Mutating a nanobody against a ribonuclease P protein

The target was the ribonuclease P protein component from a Bacteroidales bacterium.

Target sequence: MDLSYPKSVRLHLRKDLEDLFTGENVFYNSLFKVYYRKTEDIGYSRFAVTVPKKNFKRAVHRNLLKRRVKESIRLNRSFLPEGRNFDFLLVYRVNEINNYAQIEAMVRNVFKCSKLLEK

Starting nanobody, numbered sequentially along the chain: QVQLQESGGGLVQAGGSLRLSCAASGRTLSTYPIGWFRQAPGKEREFVAAISSISGRTNYADSVKGRFTISRDNAKNTVYLQMNSLKPEDTAVYYCAAPDYDRYDYESGYWGQGTQVTVSS

This is the structural model for those sequences.
Amino acid sequence: MDLSYPKSVRLHLRKDLEDLFTGENVFYNSLFKVYYRKTEDIGYSRFAVTVPKKNFKRAVHRNLLKRRVKESIRLNRSFLPEGRNFDFLLVYRVNEINNYAQIEAMVRNVFKCSKLLEK
Amino acid sequence: QVQLQESGGGLVQAGGSLRLSCAASGRTLSTYPIGWFRQAPGKEREFVAAISSISGRTNYADSVKGRFTISRDNAKNTVYLQMNSLKPEDTAVYYCAAPDYDRYDYESGYWGQGTQVTVSS
Repeated sequence: MDLSYPKSVRLHLRKDLEDLFTGENVFYNSLFKVYYRKTEDIGYSRFAVTVPKKNFKRAVHRNLLKRRVKESIRLNRSFLPEGRNFDFLLVYRVNEINNYAQIEAMVRNVFKCSKLLEK
Repeated sequence: QVQLQESGGGLVQAGGSLRLSCAASGRTLSTYPIGWFRQAPGKEREFVAAISSISGRTNYADSVKGRFTISRDNAKNTVYLQMNSLKPEDTAVYYCAAPDYDRYDYESGYWGQGTQVTVSS
């Protein structure tokens, strides 16, 4: 399995982000607000990660957190249900800089969420 | 600068109809998906409907599906909420809102001052 984070798995088109965020599919854990939608025709999941400027005024902190989240996604995509692909927007919802282990645990929690198995 | 102003609220009998308007400033409709929310006394503000800025896709709360229709008129820079088959439980202050793209939510976004809708039995 390719563990790289290529550009094709990045969700970046404004139309797709807007449709995702305004949809009905959302859940939370202790670190993330997660918007998601099932996709049917591209064969892989796509991800967008945001760290709000309102919570972290310094870009160095936001970039650090984004890197930790993206690395966690890259290494843990295999926990997603087989045969199902999604668009995800992960919003880092807390004001604290969490370490990699804490972030990775919550990314795994996202991928194992029972809502991803619903029709 | 995003500015939103609701209008069209009032008193209506159950089963009746009412159309709310949300007048927006500048390029707000081309920039933001607009949502309608409502808050009844003593309750939390709840989502009613939204319309996307780019695709025009609409989304509704289950409690209003089939009765309410959100639409927009770009020439008038206005979003509408057509409310049909109104029930007393639709009584609330109705707000239109544009989201905050920093946190990706409406809570920290831009809100109008609200318009009262009262549905009598």

All structures and effects on binding described here were computed, and none has been tested by experiment.

1. D102→Q made the nanobody much less likely to bind, by the model, than the starting baseline. In CDR3, D102 had rested against target P52 and K53 and hydrogen-bonded to the backbone of K53 and K54. The variant had no reliable pose, perhaps because this lysine-rich loop suited a short carboxylate better than a longer, neutral amide.

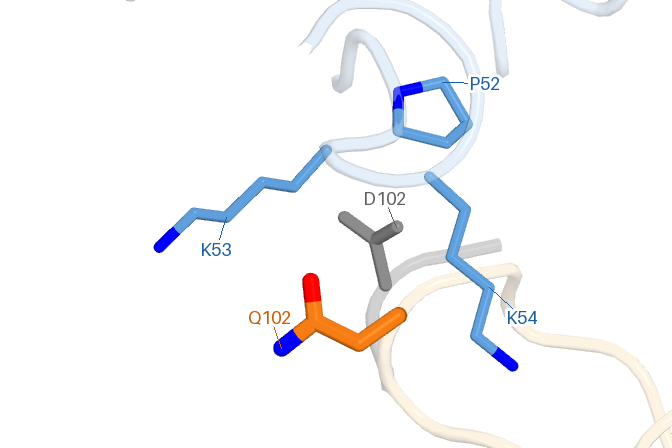
D102→Q beside target P52, K53 and K54, with the old side chain gray, the new one orange and target residues blue. In every panel, a dashed line is a polar contact in that particular model; the discussion ignores those that don't recur across predictions.

2. With I54→W and S55→Q in CDR2, the modelled interface deteriorated sharply. I54 had lain against R14 and K15 on a target helix, while S55 hydrogen-bonded to target D19. Both replacements were larger and may have crowded the helix, although no dependable placement emerged to show it.

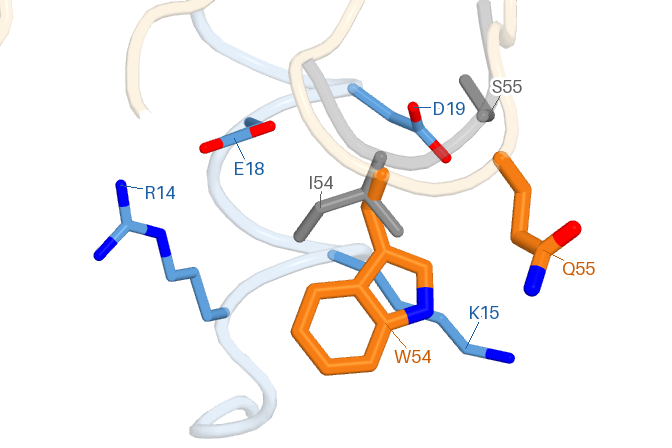
I54→W and S55→Q near target R14, K15, E18 and D19.

3. P33→N, S53→T and D100→G were together expected to reduce affinity greatly. They altered all three CDRs: P33 had touched target E18, F21 and T22, S53 had hydrogen-bonded to E18, and D100 had formed a salt bridge with target K54. Glycine could not keep that bridge, but the pose was uncertain and no single mutation could be blamed.

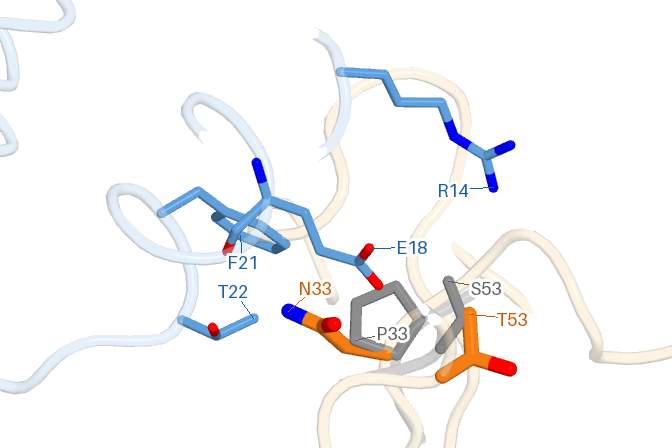
P33→N and S53→T overlaid on the baseline pose, with target R14, E18, F21 and T22.

4. S55→R left the nanobody less likely to bind, by the model. Arginine replaced serine's hydrogen bond to target D19 with salt bridges to D16 and D19, but also approached target K15, while binder R57 now lay near target R37. Repulsion between these positive charges may have outweighed the new bridges.

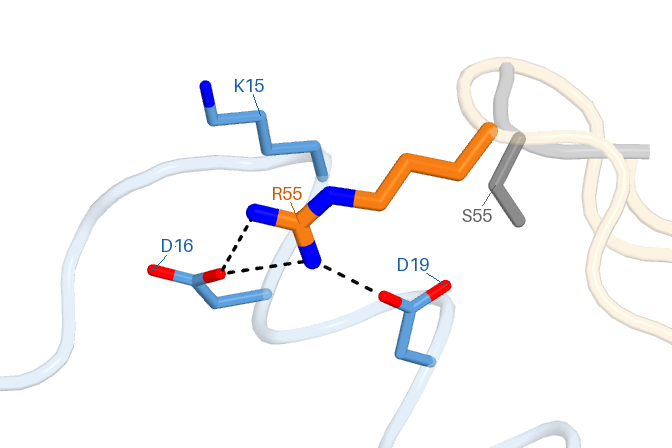
S55→R with target K15, D16 and D19.

5. Combining Y101→M, D102→E and Y106→H caused a large deterioration of the modelled interface. Y101 had only grazed target E18, whereas D102 had held the backbone of target K53 and K54, and Y106 had leaned on target F21. No trustworthy pose remained. A longer acid or a smaller, more polar ring could each have disturbed the CDR3 fit.

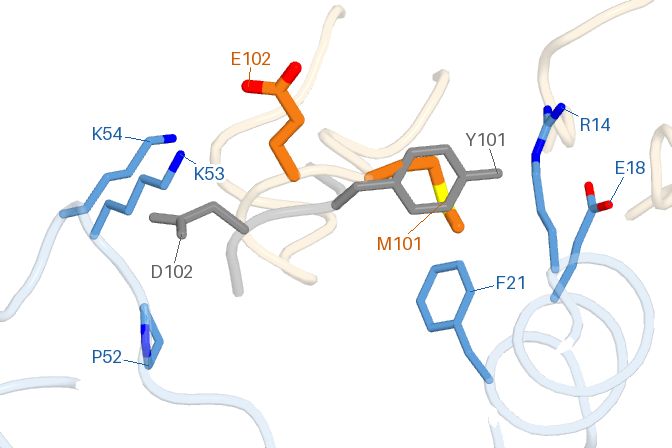
D102→E and Y101→M overlaid on the baseline pose, with target R14, E18, F21, P52, K53 and K54.

6. The variant with P99→S and Y104→L was far less likely to bind, by the model. P99 had touched target F21, and Y104 had nestled among target F21, T50, L89 and V91. The variant could not be placed reliably, possibly because both mutations took nonpolar surface away from this largely hydrophobic patch.

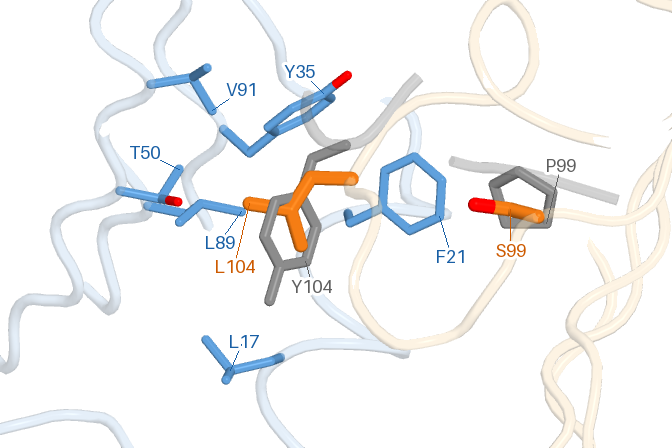
Y104→L and P99→S overlaid on the baseline pose, with target L17, F21, Y35, T50, L89 and V91.

7. For S52→Y, D105→L and S108→G, a large drop in affinity was expected. S52 had sat against target E18, D105 had paired with target K33, and S108 had merely brushed target K54. Crowding by tyrosine and loss of the salt bridge were plausible causes, though the new binding geometry was unresolved.

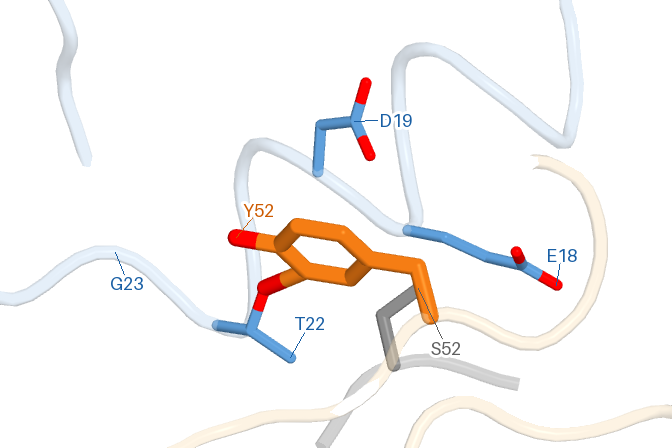
S52→Y near target E18, D19, T22 and G23.

8. S52→A with Y106→S made the modelled interface deteriorate severely, leaving no credible pose. The original side chains had contacted target E18 and F21, respectively. Losing an aromatic ring beside F21 was the larger chemical change, but its effect could not be separated from losing the S52 hydroxyl.

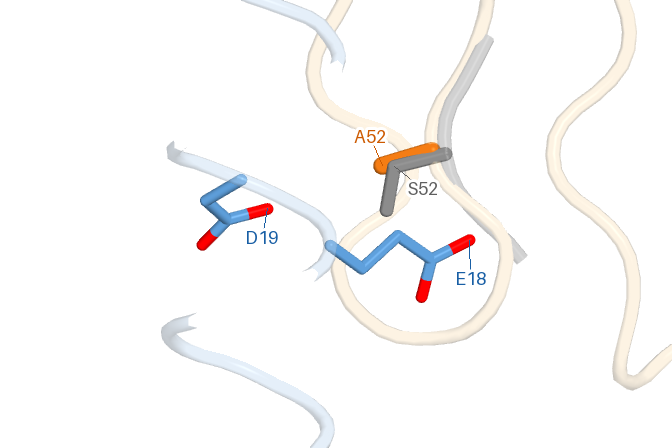
S52→A overlaid on the baseline pose, with target E18 and D19.

9. N59→R, Y104→I and D105→E made binding much less likely, by the model. N59 had hydrogen-bonded to the backbone of target T22, Y104 had covered the hydrophobic patch, and D105 had bridged to target K33. Glutamate preserved the charge, so the other two mutations seemed likelier causes, but there was no reliable pose to check.

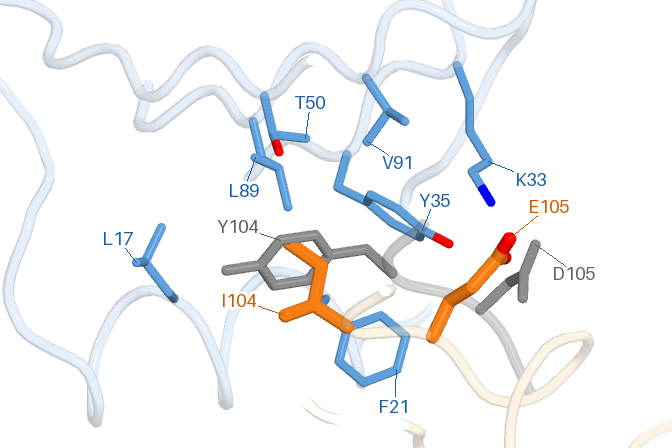
Y104→I and D105→E overlaid on the baseline pose, with target F21, K33, Y35, T50, L89 and V91.

10. S55→G, D102→P and R103→Y were expected to reduce affinity. G55 lost the hydrogen bond to target D19, and P102 lost those to the backbone of target K53 and K54. Y103 lay along target V51, P52 and K53 without arginine's bonds to target K33 and N55. The nanobody shifted and D100 lost its salt bridge. New contacts with target T22 and E24 apparently did not compensate.

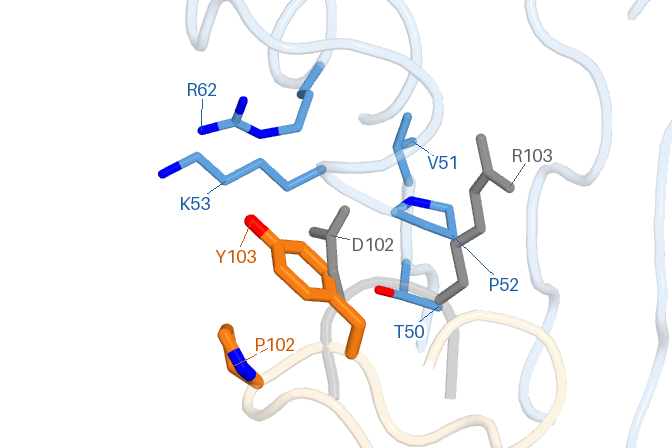
R103→Y and D102→P, with the old binder overlaid on the new pose, near target T50, V51, P52, K53 and R62.

11. After P33→R, N59→K and Y106→I, the modelled interface deteriorated greatly. P33 and Y106 had both touched target F21, and N59 had met target T22 and E24. Two long cations and the loss of a ring may have disrupted packing at the end of the helix, though the variant's position was too uncertain to tell.

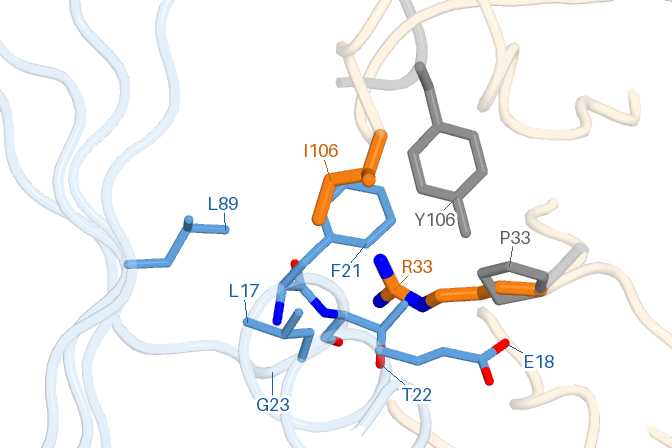
P33→R and Y106→I overlaid on the baseline pose, with target L17, E18, F21, T22, G23 and L89.

12. Y101→M alone made binding more likely, by the model, and this variant became the baseline. Tyrosine had grazed target E18, and flexible methionine lightly touched both E18 and F21. Binder S52 gained a hydrogen bond to target D19 and binder S55 reached target K15, while binder P33 lost target T22. These small changes did not clearly explain the gain, but the result pointed to D102→E or Y106→H as the trouble in variant 5.

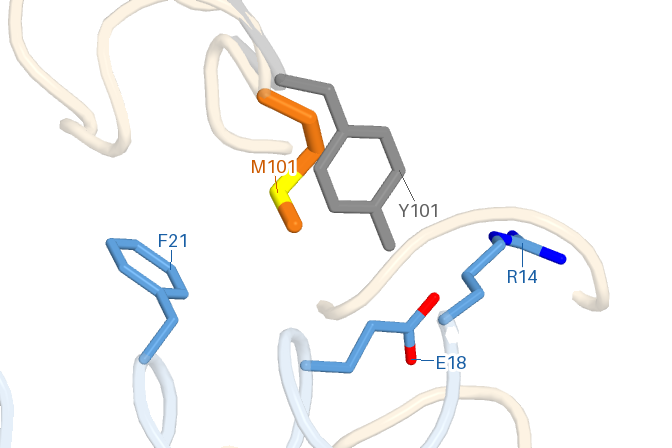
Y101→M with target R14, E18 and F21.

13. Adding T31→S and D105→E was expected to enhance affinity, and both were carried forward. Binder position 31 kept its backbone hydrogen bond to target R14. In the current baseline D105 scarcely reached target K33, whereas E105 formed a salt bridge with it. Glutamate's extra length probably helped, although neither mutation was tried alone.

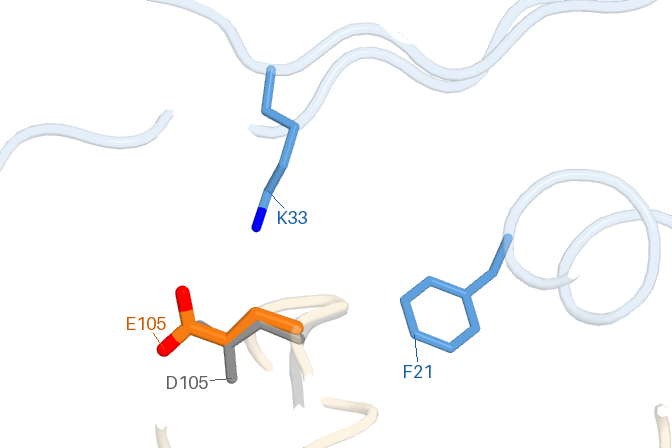
D105→E with target F21 and K33.

14. S53→V with S55→R was expected to reduce affinity sharply. V53 kept the backbone hydrogen bond to target E18 but lost the one made by serine's hydroxyl. R55 again bridged to target D16 and D19, this time near both K15 and R37 of the target. The missing bond may have compounded the repulsion suspected in variant 4.

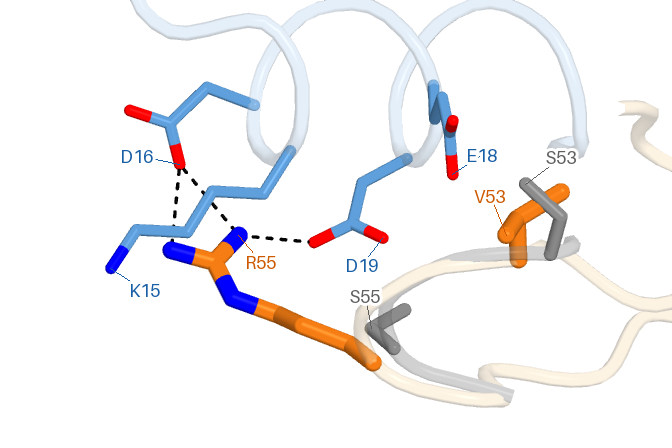
S55→R and S53→V with target K15, D16, E18 and D19.

15. With Y32→F, R57→I and Y106→F, the modelled interface improved, and all three joined the baseline. R57 had formed a salt bridge with target D19 but sat close to target R37. I57 rested against D19 and T22 without that repulsion, a possible source of the gain. F32 picked up a faint contact with target E18, and F106 stayed on target F21 without the hydroxyl. Their separate contributions were unknown.

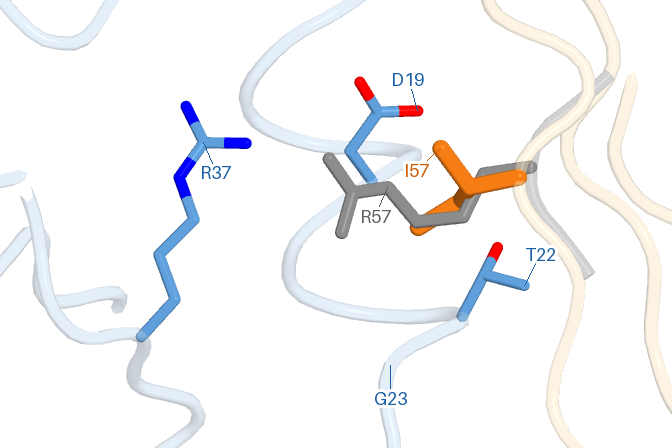
R57→I with target D19, T22, G23 and R37.

16. I57→Y left expected affinity about unchanged, so the baseline kept isoleucine. Tyrosine covered the same target residues, D19 and T22, and extra contacts from binder I54 and S55 brought no clear benefit. This position seemed to accept either uncharged side chain.

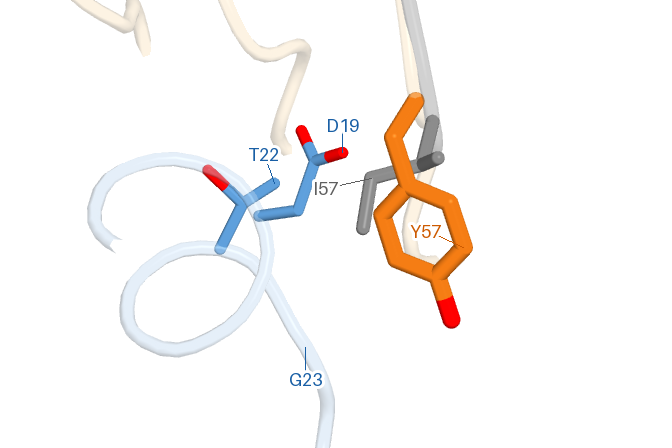
I57→Y with target D19, T22 and G23.

17. S31→A, I54→V and Y104→I gave a variant less likely to bind, by the model. A31 kept the backbone bond to target R14, but the shorter V54 lost R14 and touched only K15. I104 retained its backbone bonds to target K33 and Y35 and contacted F21, Y35 and V91, yet no longer reached T50 or L89. Reduced packing at either site could have explained the decline.

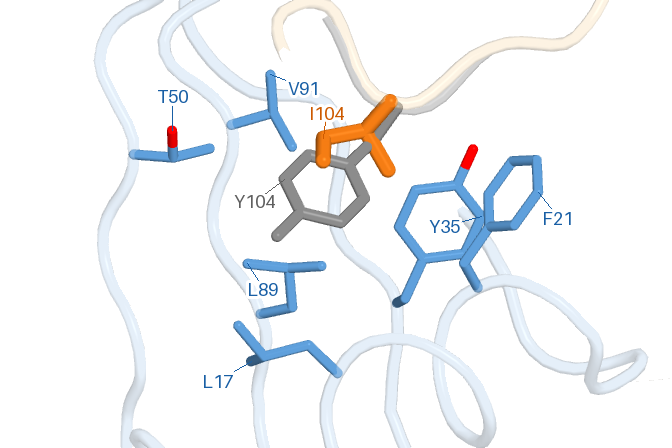
Y104→I with target L17, F21, Y35, T50, L89 and V91.

18. I51→F, D100→E and Y104→F made the modelled interface deteriorate greatly. F51 lost a marginal contact with target T22, while E100 kept the bridge to target K54. F104 still covered the hydrophobic patch and added target L17, but lost its backbone bond to target K33. CDR2 contacts around target T22 and G23 also rearranged. These changes did not fully explain so large a decline.

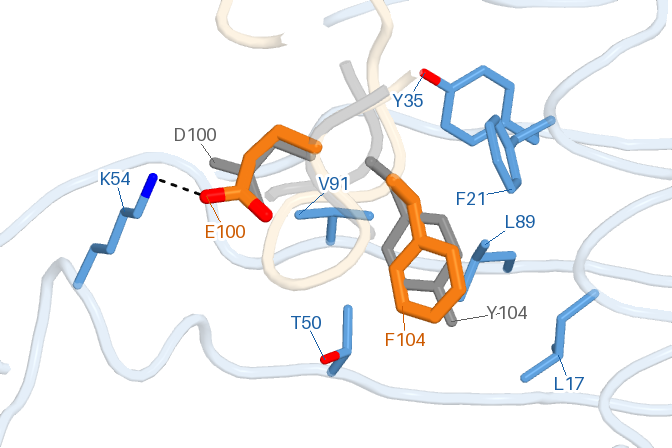
Y104→F and D100→E with target L17, F21, Y35, T50, K54, L89 and V91.

The best design was variant 15, which carried T31→S, Y32→F, R57→I, Y101→M, D105→E and Y106→F. By the model, it was far more likely to bind than the starting nanobody.

Final sequence: QVQLQESGGGLVQAGGSLRLSCAASGRTLSSFPIGWFRQAPGKEREFVAAISSISGITNYADSVKGRFTISRDNAKNTVYLQMNSLKPEDTAVYYCAAPDMDRYEFESGYWGQGTQVTVSS

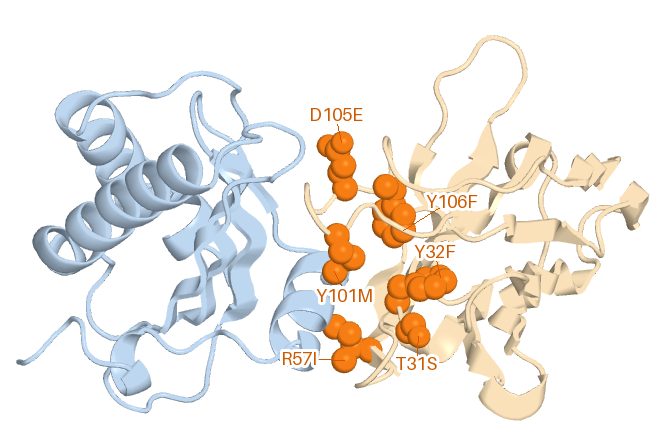
The final complex, with the target pale blue, the binder pale orange and side chains that differ from the start as orange spheres.

The predictions favored a CDR3 that covered the target's hydrophobic patch and offered acids to the nearby lysines. Binder P99, M101, Y104 and F106 surrounded target F21, and every variant that replaced Y104 or put anything but tyrosine or phenylalanine at 106 fared worse, though always alongside other mutations. Among the binder's acids, the preferred set was D100 for target K54, a short D102 for the loop backbone, and a longer E105 for target K33.

Along the target helix, the models favored small hydrogen-bonding serines at binder positions 52, 53 and 55 facing target E18 and D19, flanked by P33, I54, N59 and an uncharged packing residue at 57. They argued most directly against glutamine at 102 and arginine at 55, and more tentatively against extra bulk at 52 or 54. Because the target's acids lay close to its K15 and R37, a positive side chain in CDR2 could gain salt bridges and still lower predicted affinity.